Biochemist: A methionine sits between a proline and a tryptophan in a loop of our target, a bacterial mRNA interferase, and an antibody Fv is modelled against that site.
The target sequence is: MTKKSFPKRYEIFYADLNPTIGSEIKKVRPVVIISQNEMNKYLKTVVVCPLTSKLHPMWKSRIQIECAKTQSEIAIDQIRTISKQRLKKKIDSLAPDISAQLRFIITEMYGE
The starting Fv is: VH: QVQLQQPGTELVKPGASVKLSCKASGYTFTKYNMHWVKQRPGQGLEWIGHIFPFNGLTNYNEKFKRMATLTVDKSSSTAYMQLSSLTSEDSAVYYCARPDENLIHGGMYWGQGTSVTVSS VL: EIQMTQTTSSLSASLGDRVTISCRASQDIDGYLNWYQQKPDGTVKLLIYYAKSLQSGVPSRFSGSGSGTDYSLTISNLEQEDIATYFCQQDDSIPLTFGGGTKLEIK

Predicted complex (target, then binder):
């Protein structure tokens, strides 16, 4: 039985983030899918947080992780909708407890 | 309320090691990085490094990489910094600090500091 | 490594004065600059984050300004409790670095 493949929530893909403007995170780099799977299945876009190796360890919007043997941060302050066409290879998935931390920080940034 | 509790003083002999503690309370310990800062009189403040208590990942200032080791004990909500092979230049106040109560941009909330004296 | 410079190491002023403390970064830090107050007993408190944002609970007589490489902390209506050393600190990149501090005395 063939299941229609789509990027799943909390999976990490390389993605081409170019072109960008200003302080937006650019280049081909890892991103983590944060949109719900029903959106990921049916829409042409996904919502992601990029990963970066330029660390800001005093920022509450950043989660320290190791990805592809590189010290990185999930940059929640850089949430971005991208086309699925920007996604390249899947490289990892977030653990459930990191995923919970990510949801908590998103709520702190956008909730009241 | 958020507290970072540090012992007031430590007396240590040259060449020895010391393990400094920073007990966190009033927040979820694993949520945010813990930073360590050194202050010598007349030398200002130097960032030593940080640890993410959730997964134990560390980053160190290159100056301190060979003598400082950061660890955490999640069960006691305590961060530790071990300083090894101490010299008189390591006599200083050592602070632990976490991100302060603001949203996404920097700033630290500081412990009271531990005064370390290295004397022969 | 970004070097932070506070050229004034000590500063003497009278109660009620307005003082300005300067801080220069060795490169553009895009406003990622914090100001701390260290009291004589060693207690450190955040005053200003992201160059200009006043931390909750800090009196409005404190303000931050600047951009790029040049930043300032201004204290208006100086009070006795403002006797302290003031440090700037960049958080644009690791290693995190601090200015040398400016000691404020009230004559």
């Amino acid at each position: 039985m063939t299941k229609k493949s789509f990027p799943k929530r909390y999976e990490i893909f390389y993605a081409d983030l170019n072109p960008t403007i200003g302080s937006e995170i650019k280049k081909v780099r890892p991103v983590v899918i944060i949109s719900q799977n029903e959106m990921n299945k049916y829409l042409k876009t996904v919502v992601v947080c990029p990963l970066t190796s330029k660390l800001h360890p005093m920022w509450k919007s950043r989660i320290q992780i190791e990805c592809a043997k590189t010290q990185s941060e999930i940059a929640i302050d850089q949430i971005r909708t991208i086309s699925k066409q920007r996604l390249k290879k899947k490289i990892d998935s977030l653990a459930p407890d990191i995923s919970a931390q990510l949801r908590f920080i998103i709520t702190e940034m956008y909730g009241e | 309320q958020v507290q970072l509790q540090q012992p007031g003083t430590e007396l240590v002999k040259p060449g020895a090691s010391v393990k400094l503690s920073c007990k966190a309370s009033g927040y979820t310990f694993t949520k945010y990085n813990m930073h360590w800062v050194k202050q010598r009189p007349g030398q200002g403040l130097e960032w030593i490094g940080h640890i993410f208590p959730f997964n134990g990942l560390t980053n160190y200032n290159e100056k301190f990489k060979r003598m400082a080791t950061l660890t955490v004990d999640k069960s006691s909500s305590t961060a530790y910094m071990q300083l090894s092979s101490l010299t008189s230049e390591d006599s200083a106040v050592y602070y632990c600090a976490r991100p302060d109560e603001n949203l996404i941009h920097g700033g630290m909330y500081w412990g009271q500091g531990t005064s370390v004296t290295v004397s022969s | 490594e970004i070097q932070m410079t506070q050229t004034t190491s000590s500063l003497s002023a009278s109660l009620g004065d307005r003082v300005t403390i300067s801080c220069r970064a060795s490169q553009d830090i895009d406003g990622y600059l914090n100001w701390y107050q260290q009291k004589p007993d060693g207690t450190v408190k955040l005053l200003i984050y992201y160059a200009k944002s006043l931390q909750s609970g800090v009196p409005s007589r404190f303000s931050g300004s600047g951009s790029g490489t040049d930043y300032s902390l201004t204290i208006s209506n100086l009070e006795q409790e403002d006797i302290a050393t003031y440090f700037c600190q960049q958080d644009d990149s690791i290693p995190l670095t601090f200015g040398g501090g400016t000691k404020l005395e009230i004559k």

Structural biologist: That residue is Met58. Every structure here, and every gain, loss or lack of change, is a computational estimate rather than a measurement. H: and L: mark the antibody's heavy and light chains, each numbered sequentially, while target residues have no prefix. Each design is compared with the parent sequence, the best so far.

Biochemist: What happens with H:p.Leu103His and H:p.Gly106Lys, in CDR-H3?

Structural biologist: They are predicted to weaken binding greatly. H:Leu103 only grazes Lys60 and Glu108 in the parent, as H:Gly106 does Met58 and Trp59. The variant has no reliable placement, so its contacts cannot explain the loss.

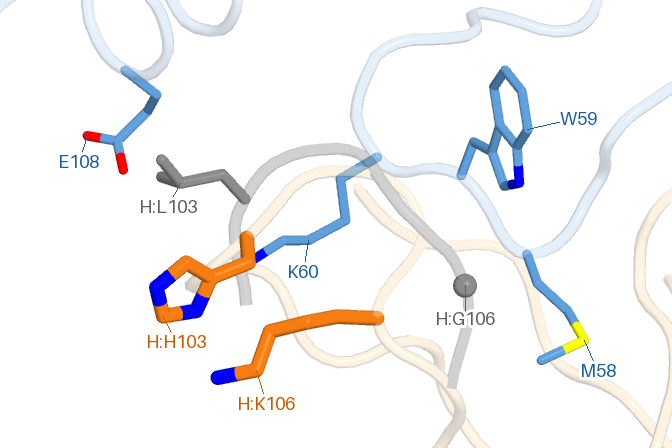
H:p.Leu103His and H:p.Gly106Lys laid onto the parent's pose near Met58, Trp59, Lys60 and Glu108, with old side chains gray, new ones orange and target residues blue. Throughout, dashed lines are the polar contacts of just the one model drawn; the text goes by what most predictions agree on, which may be fewer bonds.

Biochemist: And H:p.Asn33Pro in CDR-H1, with H:p.Gly106Ala?

Structural biologist: The pair is computed to be unfavorable. Alanine gains contact with Met58, but proline has no side-chain donor to replace H:Asn33's hydrogen bond to the Pro57 backbone. H:His35 loses its bond there too, so the loop is probably less well anchored.

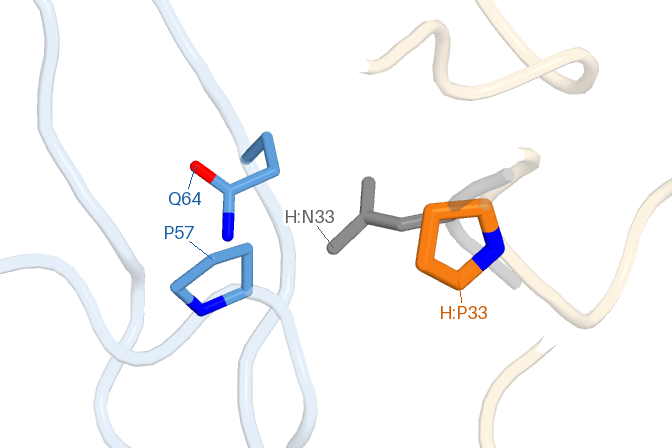
H:p.Asn33Pro beside Pro57 and Gln64.

Biochemist: How about H:p.Ile104Val, L:p.Asn34Glu and L:p.Asp91His?

Structural biologist: This design is predicted to strengthen binding and becomes the parent. Where isoleucine brushed Ser61, H:Val104 makes a backbone-to-backbone hydrogen bond with Lys60 and touches Met109. In CDR-L3, L:His91 keeps aspartate's Met58 contact and adds a hydrogen bond to Trp59. L:Glu34, like the asparagine, hardly reaches Met58. Nearby, H:His105 gains a bond to Ser61, though L:Asp92 loses its Lys54 salt bridge. The closer hold on the loop may explain the gain, but no single swap can be credited.

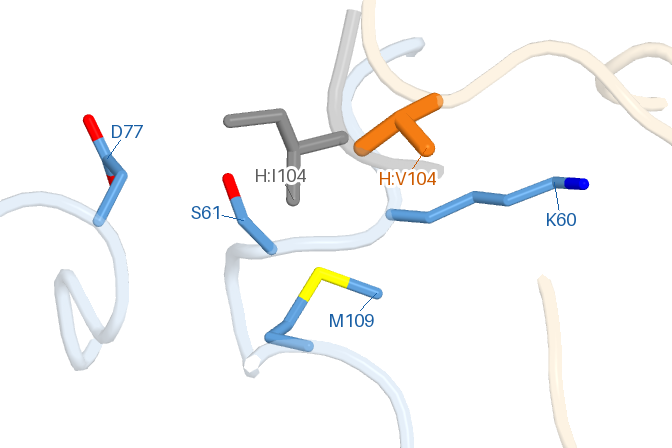
H:p.Ile104Val with Lys60, Ser61, Asp77 and Met109.

Biochemist: What do H:p.Pro99Tyr and L:p.Asp92Glu do?

Structural biologist: They are computed to be strongly unfavorable. In the parent, H:Pro99 rests against Met58 and Lys60, and L:Asp92 has a backbone hydrogen bond with His56. Both replacements are larger and might crowd the loop, but the modelled complex is too uncertain to tell.

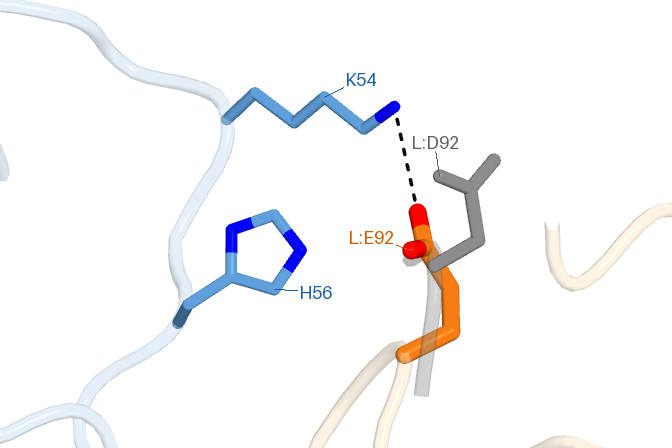
L:p.Asp92Glu near Lys54 and His56.

Biochemist: Take H:p.Met108Leu with L:p.Leu96Tyr.

Structural biologist: Binding is predicted to strengthen, and both swaps enter the parent. Both positions keep their nonpolar contact with Met58, while L:Tyr96 also reaches Pro57 and hydrogen-bonds to the Met58 backbone. L:His91 now packs against Trp59 and the Lys54 salt bridge returns, although H:Val104 leaves Met109. Either swap could be responsible.

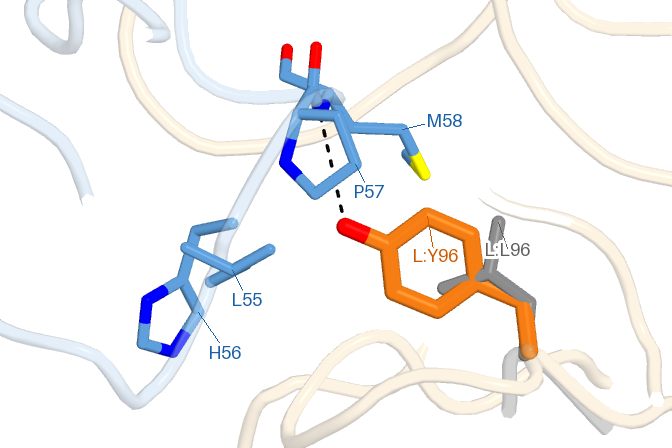
L:p.Leu96Tyr beside Leu55, His56, Pro57 and Met58.

Biochemist: What about H:p.Phe52Leu in CDR-H2, with L:p.His91Asp?

Structural biologist: A large weakening of binding is predicted. The swaps remove the ring lying against strand residues Ile63 and Gln64 and the ring contacting Met58 and Trp59. No dependable pose emerges. The starting Fv accommodates L:Asp91, so that residue alone need not prevent docking.

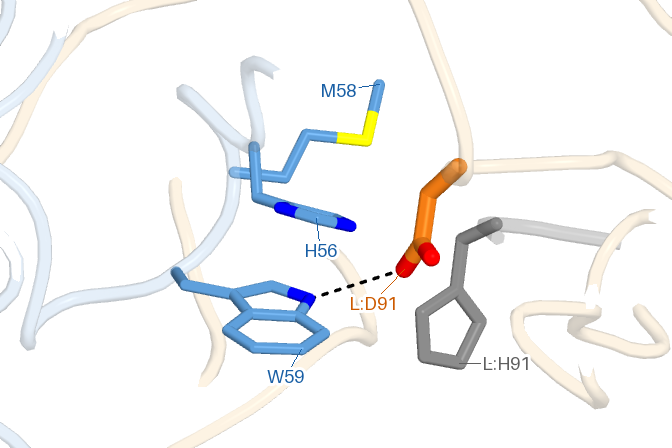
L:p.His91Asp near His56, Met58 and Trp59.

Biochemist: And H:p.Asn33Leu with L:p.Asp92Gln?

Structural biologist: These are computed to be highly unfavorable, again without a trustworthy pose. Leucine cannot supply asparagine's hydrogen bond to the Pro57 backbone, and neutral glutamine cannot form a salt bridge with Lys54. Either deficit could matter.

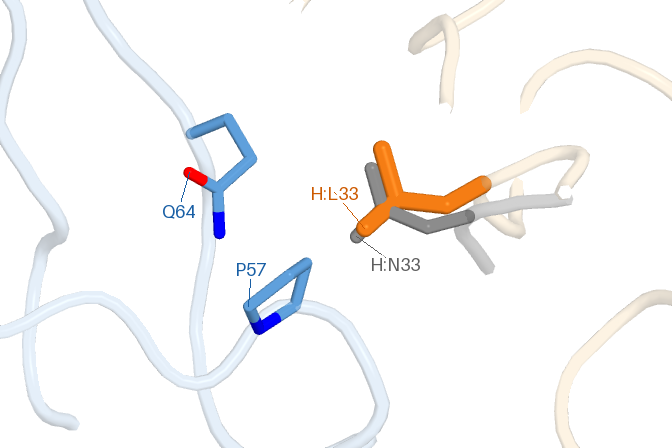
H:p.Asn33Leu near Pro57 and Gln64.

Biochemist: How do H:p.Phe54Ser and H:p.Leu57Glu fare in CDR-H2?

Structural biologist: They are predicted to weaken binding sharply. Phenylalanine covers Asp97, Ile98 and Gln101 on a helix, which little serine scarcely reaches. Leucine lies against Gln64 and Ile65, whereas glutamate brings a negative charge close to Glu66. Lost packing and repulsion plausibly add up.

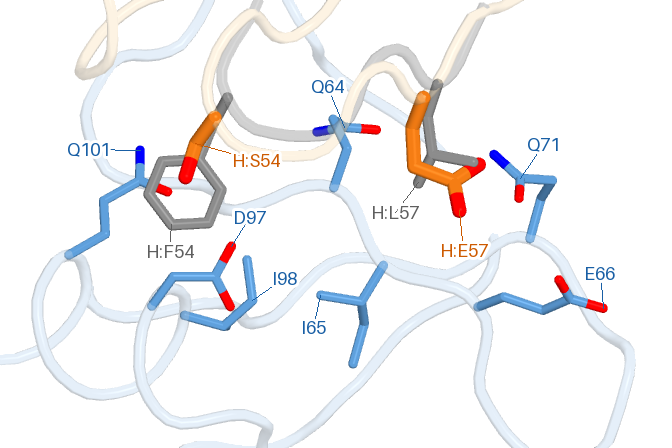
H:p.Phe54Ser and H:p.Leu57Glu with Gln64, Ile65, Glu66, Gln71, Asp97, Ile98 and Gln101.

Biochemist: Suppose we combine H:p.Lys31Asp and L:p.His91Glu.

Structural biologist: That is computed to be very unfavorable. In this parent, H:Lys31 leans on Phe104 and pairs with Glu108; the short, acidic aspartate gives up the salt bridge and only skims Phe104. L:Glu91 keeps the Met58 contact and the hydrogen bond to Trp59 but no longer packs against the tryptophan. L:Tyr96 also loses its bond to Met58.

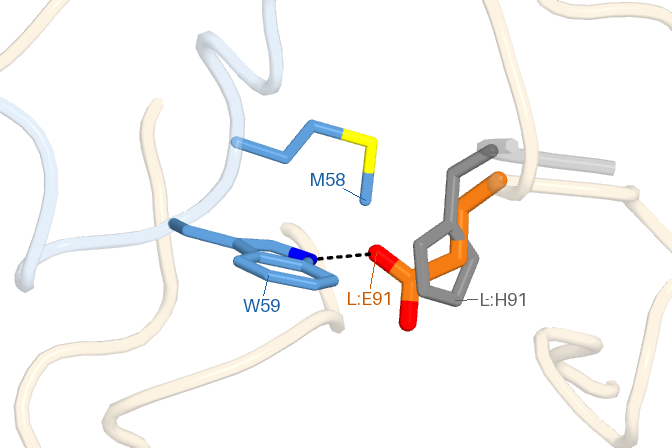
L:p.His91Glu beside Met58 and Trp59.

Biochemist: What comes of H:p.Tyr32Phe, H:p.Val104Pro and H:p.His105Tyr?

Structural biologist: Together they are predicted to weaken binding substantially. H:Phe32 largely loses tyrosine's contact with Lys60. H:Pro104 retains the backbone bond to Lys60 but stops packing against Ser61. H:Tyr105 still meets Trp59, without histidine's Asp77 contact or Ser61 hydrogen bond, perhaps because its hydroxyl sits farther out than histidine's nitrogens.

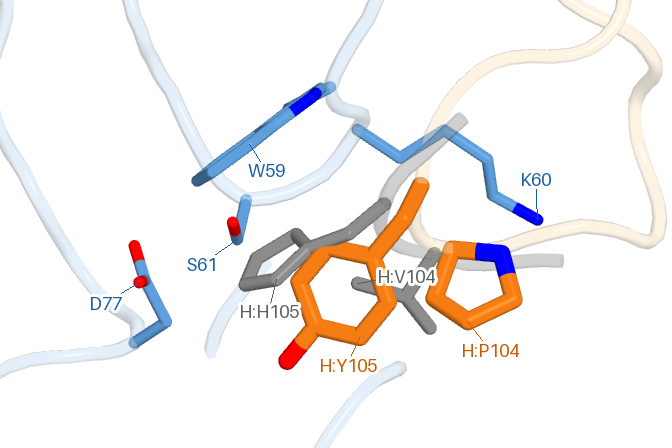
H:p.His105Tyr and H:p.Val104Pro with Trp59, Lys60, Ser61 and Asp77.

Biochemist: And the reversions L:p.Glu34Asn and L:p.Tyr96Leu?

Structural biologist: The combination is computed to be unfavorable. Leucine keeps the Met58 packing but lacks tyrosine's Pro57 contact and hydrogen bond. Either residue at L:34 makes only glancing contact with Met58, and H:Leu103 actually gains backbone bonds to the loop. The contacts leave open which swap is costly.

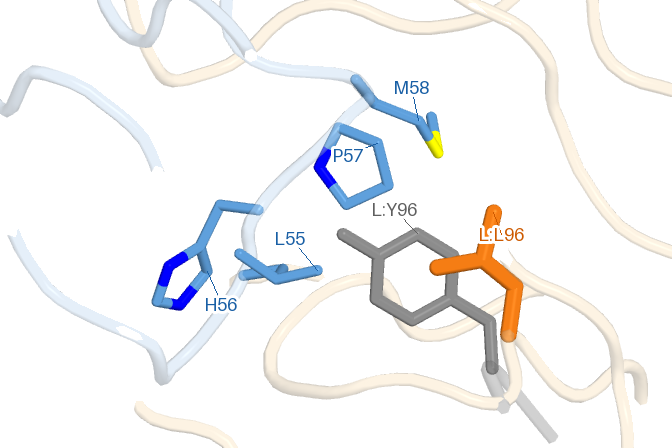
L:p.Tyr96Leu beside Leu55, His56, Pro57 and Met58.

Biochemist: What about L:p.Tyr32Asn in CDR-L1, with L:p.Asp92Tyr?

Structural biologist: Binding is predicted to weaken. Asparagine is a poor substitute for the aromatic ring against Trp59, and hardly touches it. L:Tyr92 loses both the Lys54 salt bridge and the backbone bond with His56, so the light chain seems to hold the loop more loosely.

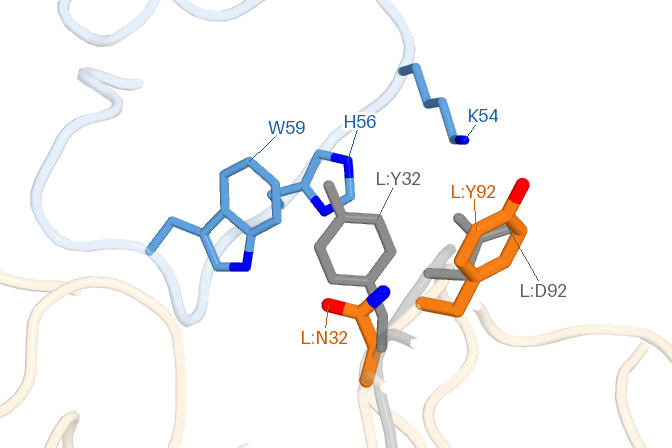
L:p.Asp92Tyr and L:p.Tyr32Asn with Lys54, His56 and Trp59.

Biochemist: How does H:p.Tyr32Phe do with L:p.Tyr96Asp?

Structural biologist: This pairing is computed to be unfavorable. H:Phe32 keeps the Lys60 contact here. L:Asp96 touches Met58 without tyrosine's other interactions, placing a charge against a nonpolar side chain, which is probably costly. H:Asn33 and H:His35 also lose their bonds to the Pro57 backbone.

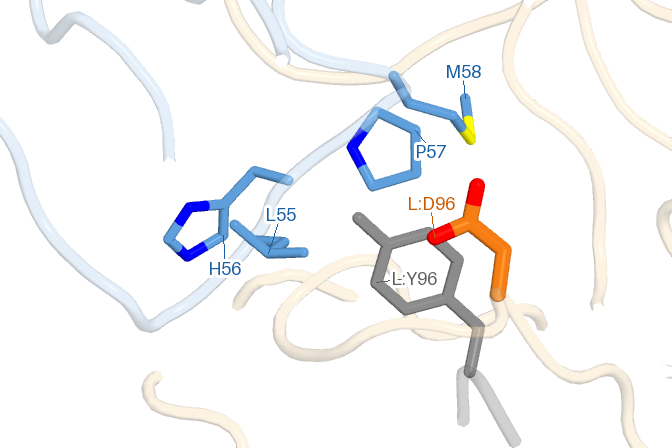
L:p.Tyr96Asp beside Leu55, His56, Pro57 and Met58.

Biochemist: What do you see for H:p.Phe54Ile with L:p.Tyr96Leu?

Structural biologist: They are predicted to strengthen binding, giving a new parent. H:Ile54 keeps contact with Asp97 and Gln101 but drops Ile98. L:Leu96 again retains only the Met58 packing, which L:Gln89 now joins, and H:Lys31 loses its salt bridge. These contacts do not explain the gain. Still, it shows that tyrosine's hydrogen bond is dispensable. Since the same reversion fared worse alongside L:p.Glu34Asn, I infer that L:Glu34, H:Ile54 or both are helpful.

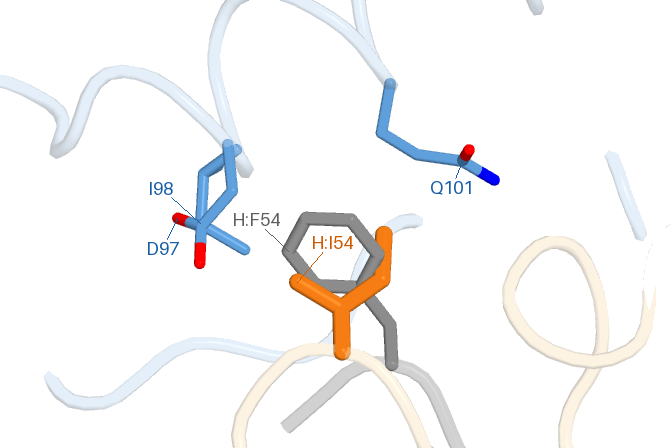
H:p.Phe54Ile with Asp97, Ile98 and Gln101.

Biochemist: And H:p.Tyr32His with L:p.Tyr32Phe?

Structural biologist: Predicted binding is essentially unchanged, so the parent stays. H:His32 still packs against Lys60 and L:Phe32 against Trp59. Both keep a flat ring, suggesting that neither tyrosine hydroxyl is essential.

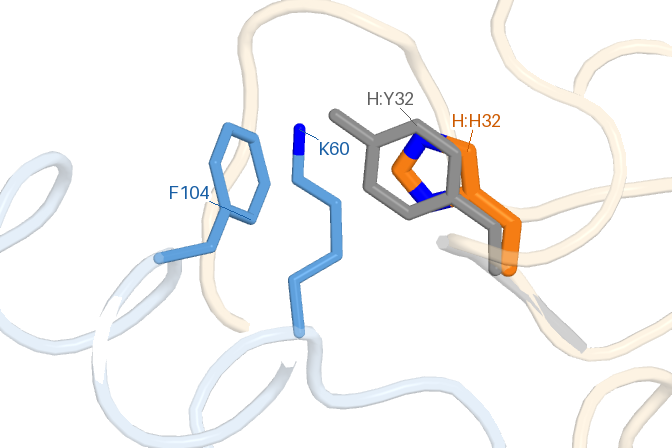
H:p.Tyr32His near Lys60 and Phe104.

Biochemist: What of H:p.His50Thr, H:p.Gly106His and L:p.Asp92Lys?

Structural biologist: The trio is computed to be unfavorable. Unlike glycine, H:His106 packs against Met58 and Trp59 and bonds to the backbone of Met58 and Lys60. However, H:Thr50 keeps Pro57 while losing Gln64, L:Lys92 keeps the His56 bond but cannot pair with Lys54, and H:His35 loses its Pro57 bond. The new contacts apparently fail to compensate.

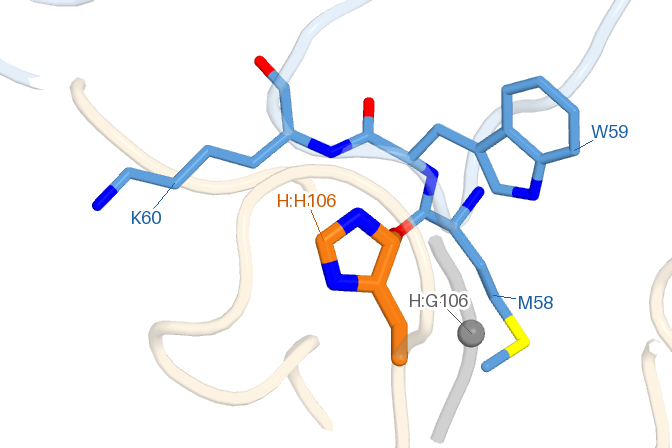
H:p.Gly106His with Met58, Trp59 and Lys60.

Biochemist: And H:p.Phe52His with H:p.Val104Lys?

Structural biologist: They are predicted to weaken binding. H:His52 keeps Gln64 and gains a hydrogen bond to Gln101, but gives up nonpolar Ile63. H:Lys104 has no stable target contact, forfeiting valine's backbone bond with Lys60, whose positive charge may repel it.

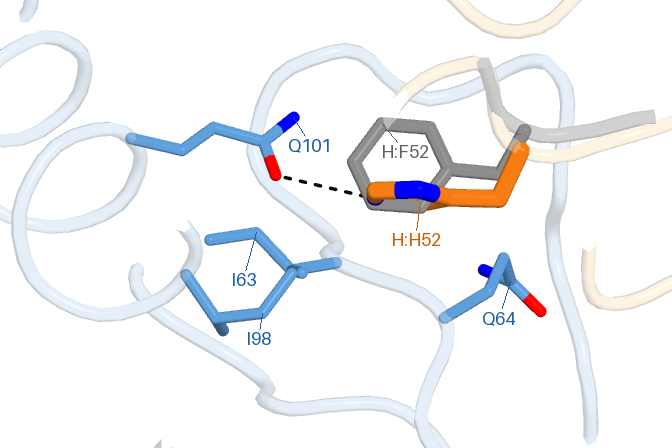
H:p.Phe52His with Ile63, Gln64, Ile98 and Gln101.

Biochemist: Which design is best overall?

Structural biologist: The one carrying H:p.Phe54Ile, H:p.Ile104Val, H:p.Met108Leu, L:p.Asn34Glu and L:p.Asp91His. It is predicted to bind far more strongly than the starting Fv, with a confidently modelled interface.
Its sequence is: VH: QVQLQQPGTELVKPGASVKLSCKASGYTFTKYNMHWVKQRPGQGLEWIGHIFPINGLTNYNEKFKRMATLTVDKSSSTAYMQLSSLTSEDSAVYYCARPDENLVHGGLYWGQGTSVTVSS VL: EIQMTQTTSSLSASLGDRVTISCRASQDIDGYLEWYQQKPDGTVKLLIYYAKSLQSGVPSRFSGSGSGTDYSLTISNLEQEDIATYFCQQHDSIPLTFGGGTKLEIK

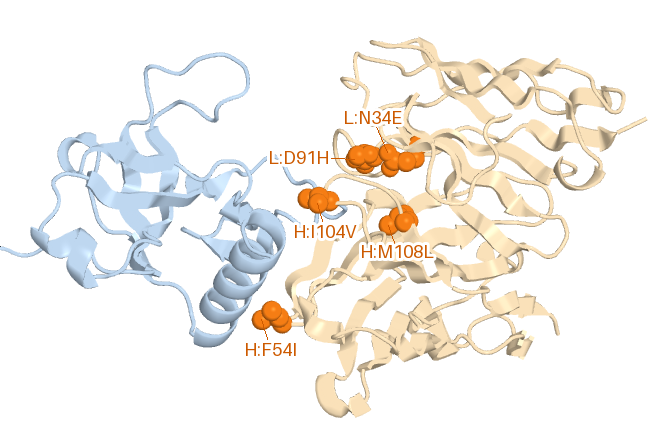
The whole final complex, with the target pale blue, the binder pale orange and side chains that differ from the start as orange spheres.

Biochemist: So what does this target want from a binder?

Structural biologist: The predictions favor enclosing the loop from Lys54 to Ser61. Met58 is surrounded by nonpolar H:Pro99, H:Leu108 and L:Leu96, together with L:Gln89 and L:His91. Trp59 is met by rings at L:32, L:91 and H:105, and Lys60 by a ring at H:32. Polar anchors complete the hold: H:Asn33 and H:His35 bond to the Pro57 backbone, the CDR-H3 backbone to Lys60, and H:His105 to Ser61, while L:Asp92 pairs with Lys54. Beyond the loop, they favor hydrophobic side chains at H:52, H:54 and H:57 against the strand and helix, with H:Lys31 against Phe104.

They disfavor designs that put acids at H:31, H:57, L:91 or L:96, add lysines at H:104 or H:106, or give up H:Asn33, L:Asp92 or the bulk at H:54. Because the swaps always come in groups, each single-position preference remains an inference, and extra contacts alone do not guarantee stronger predicted binding.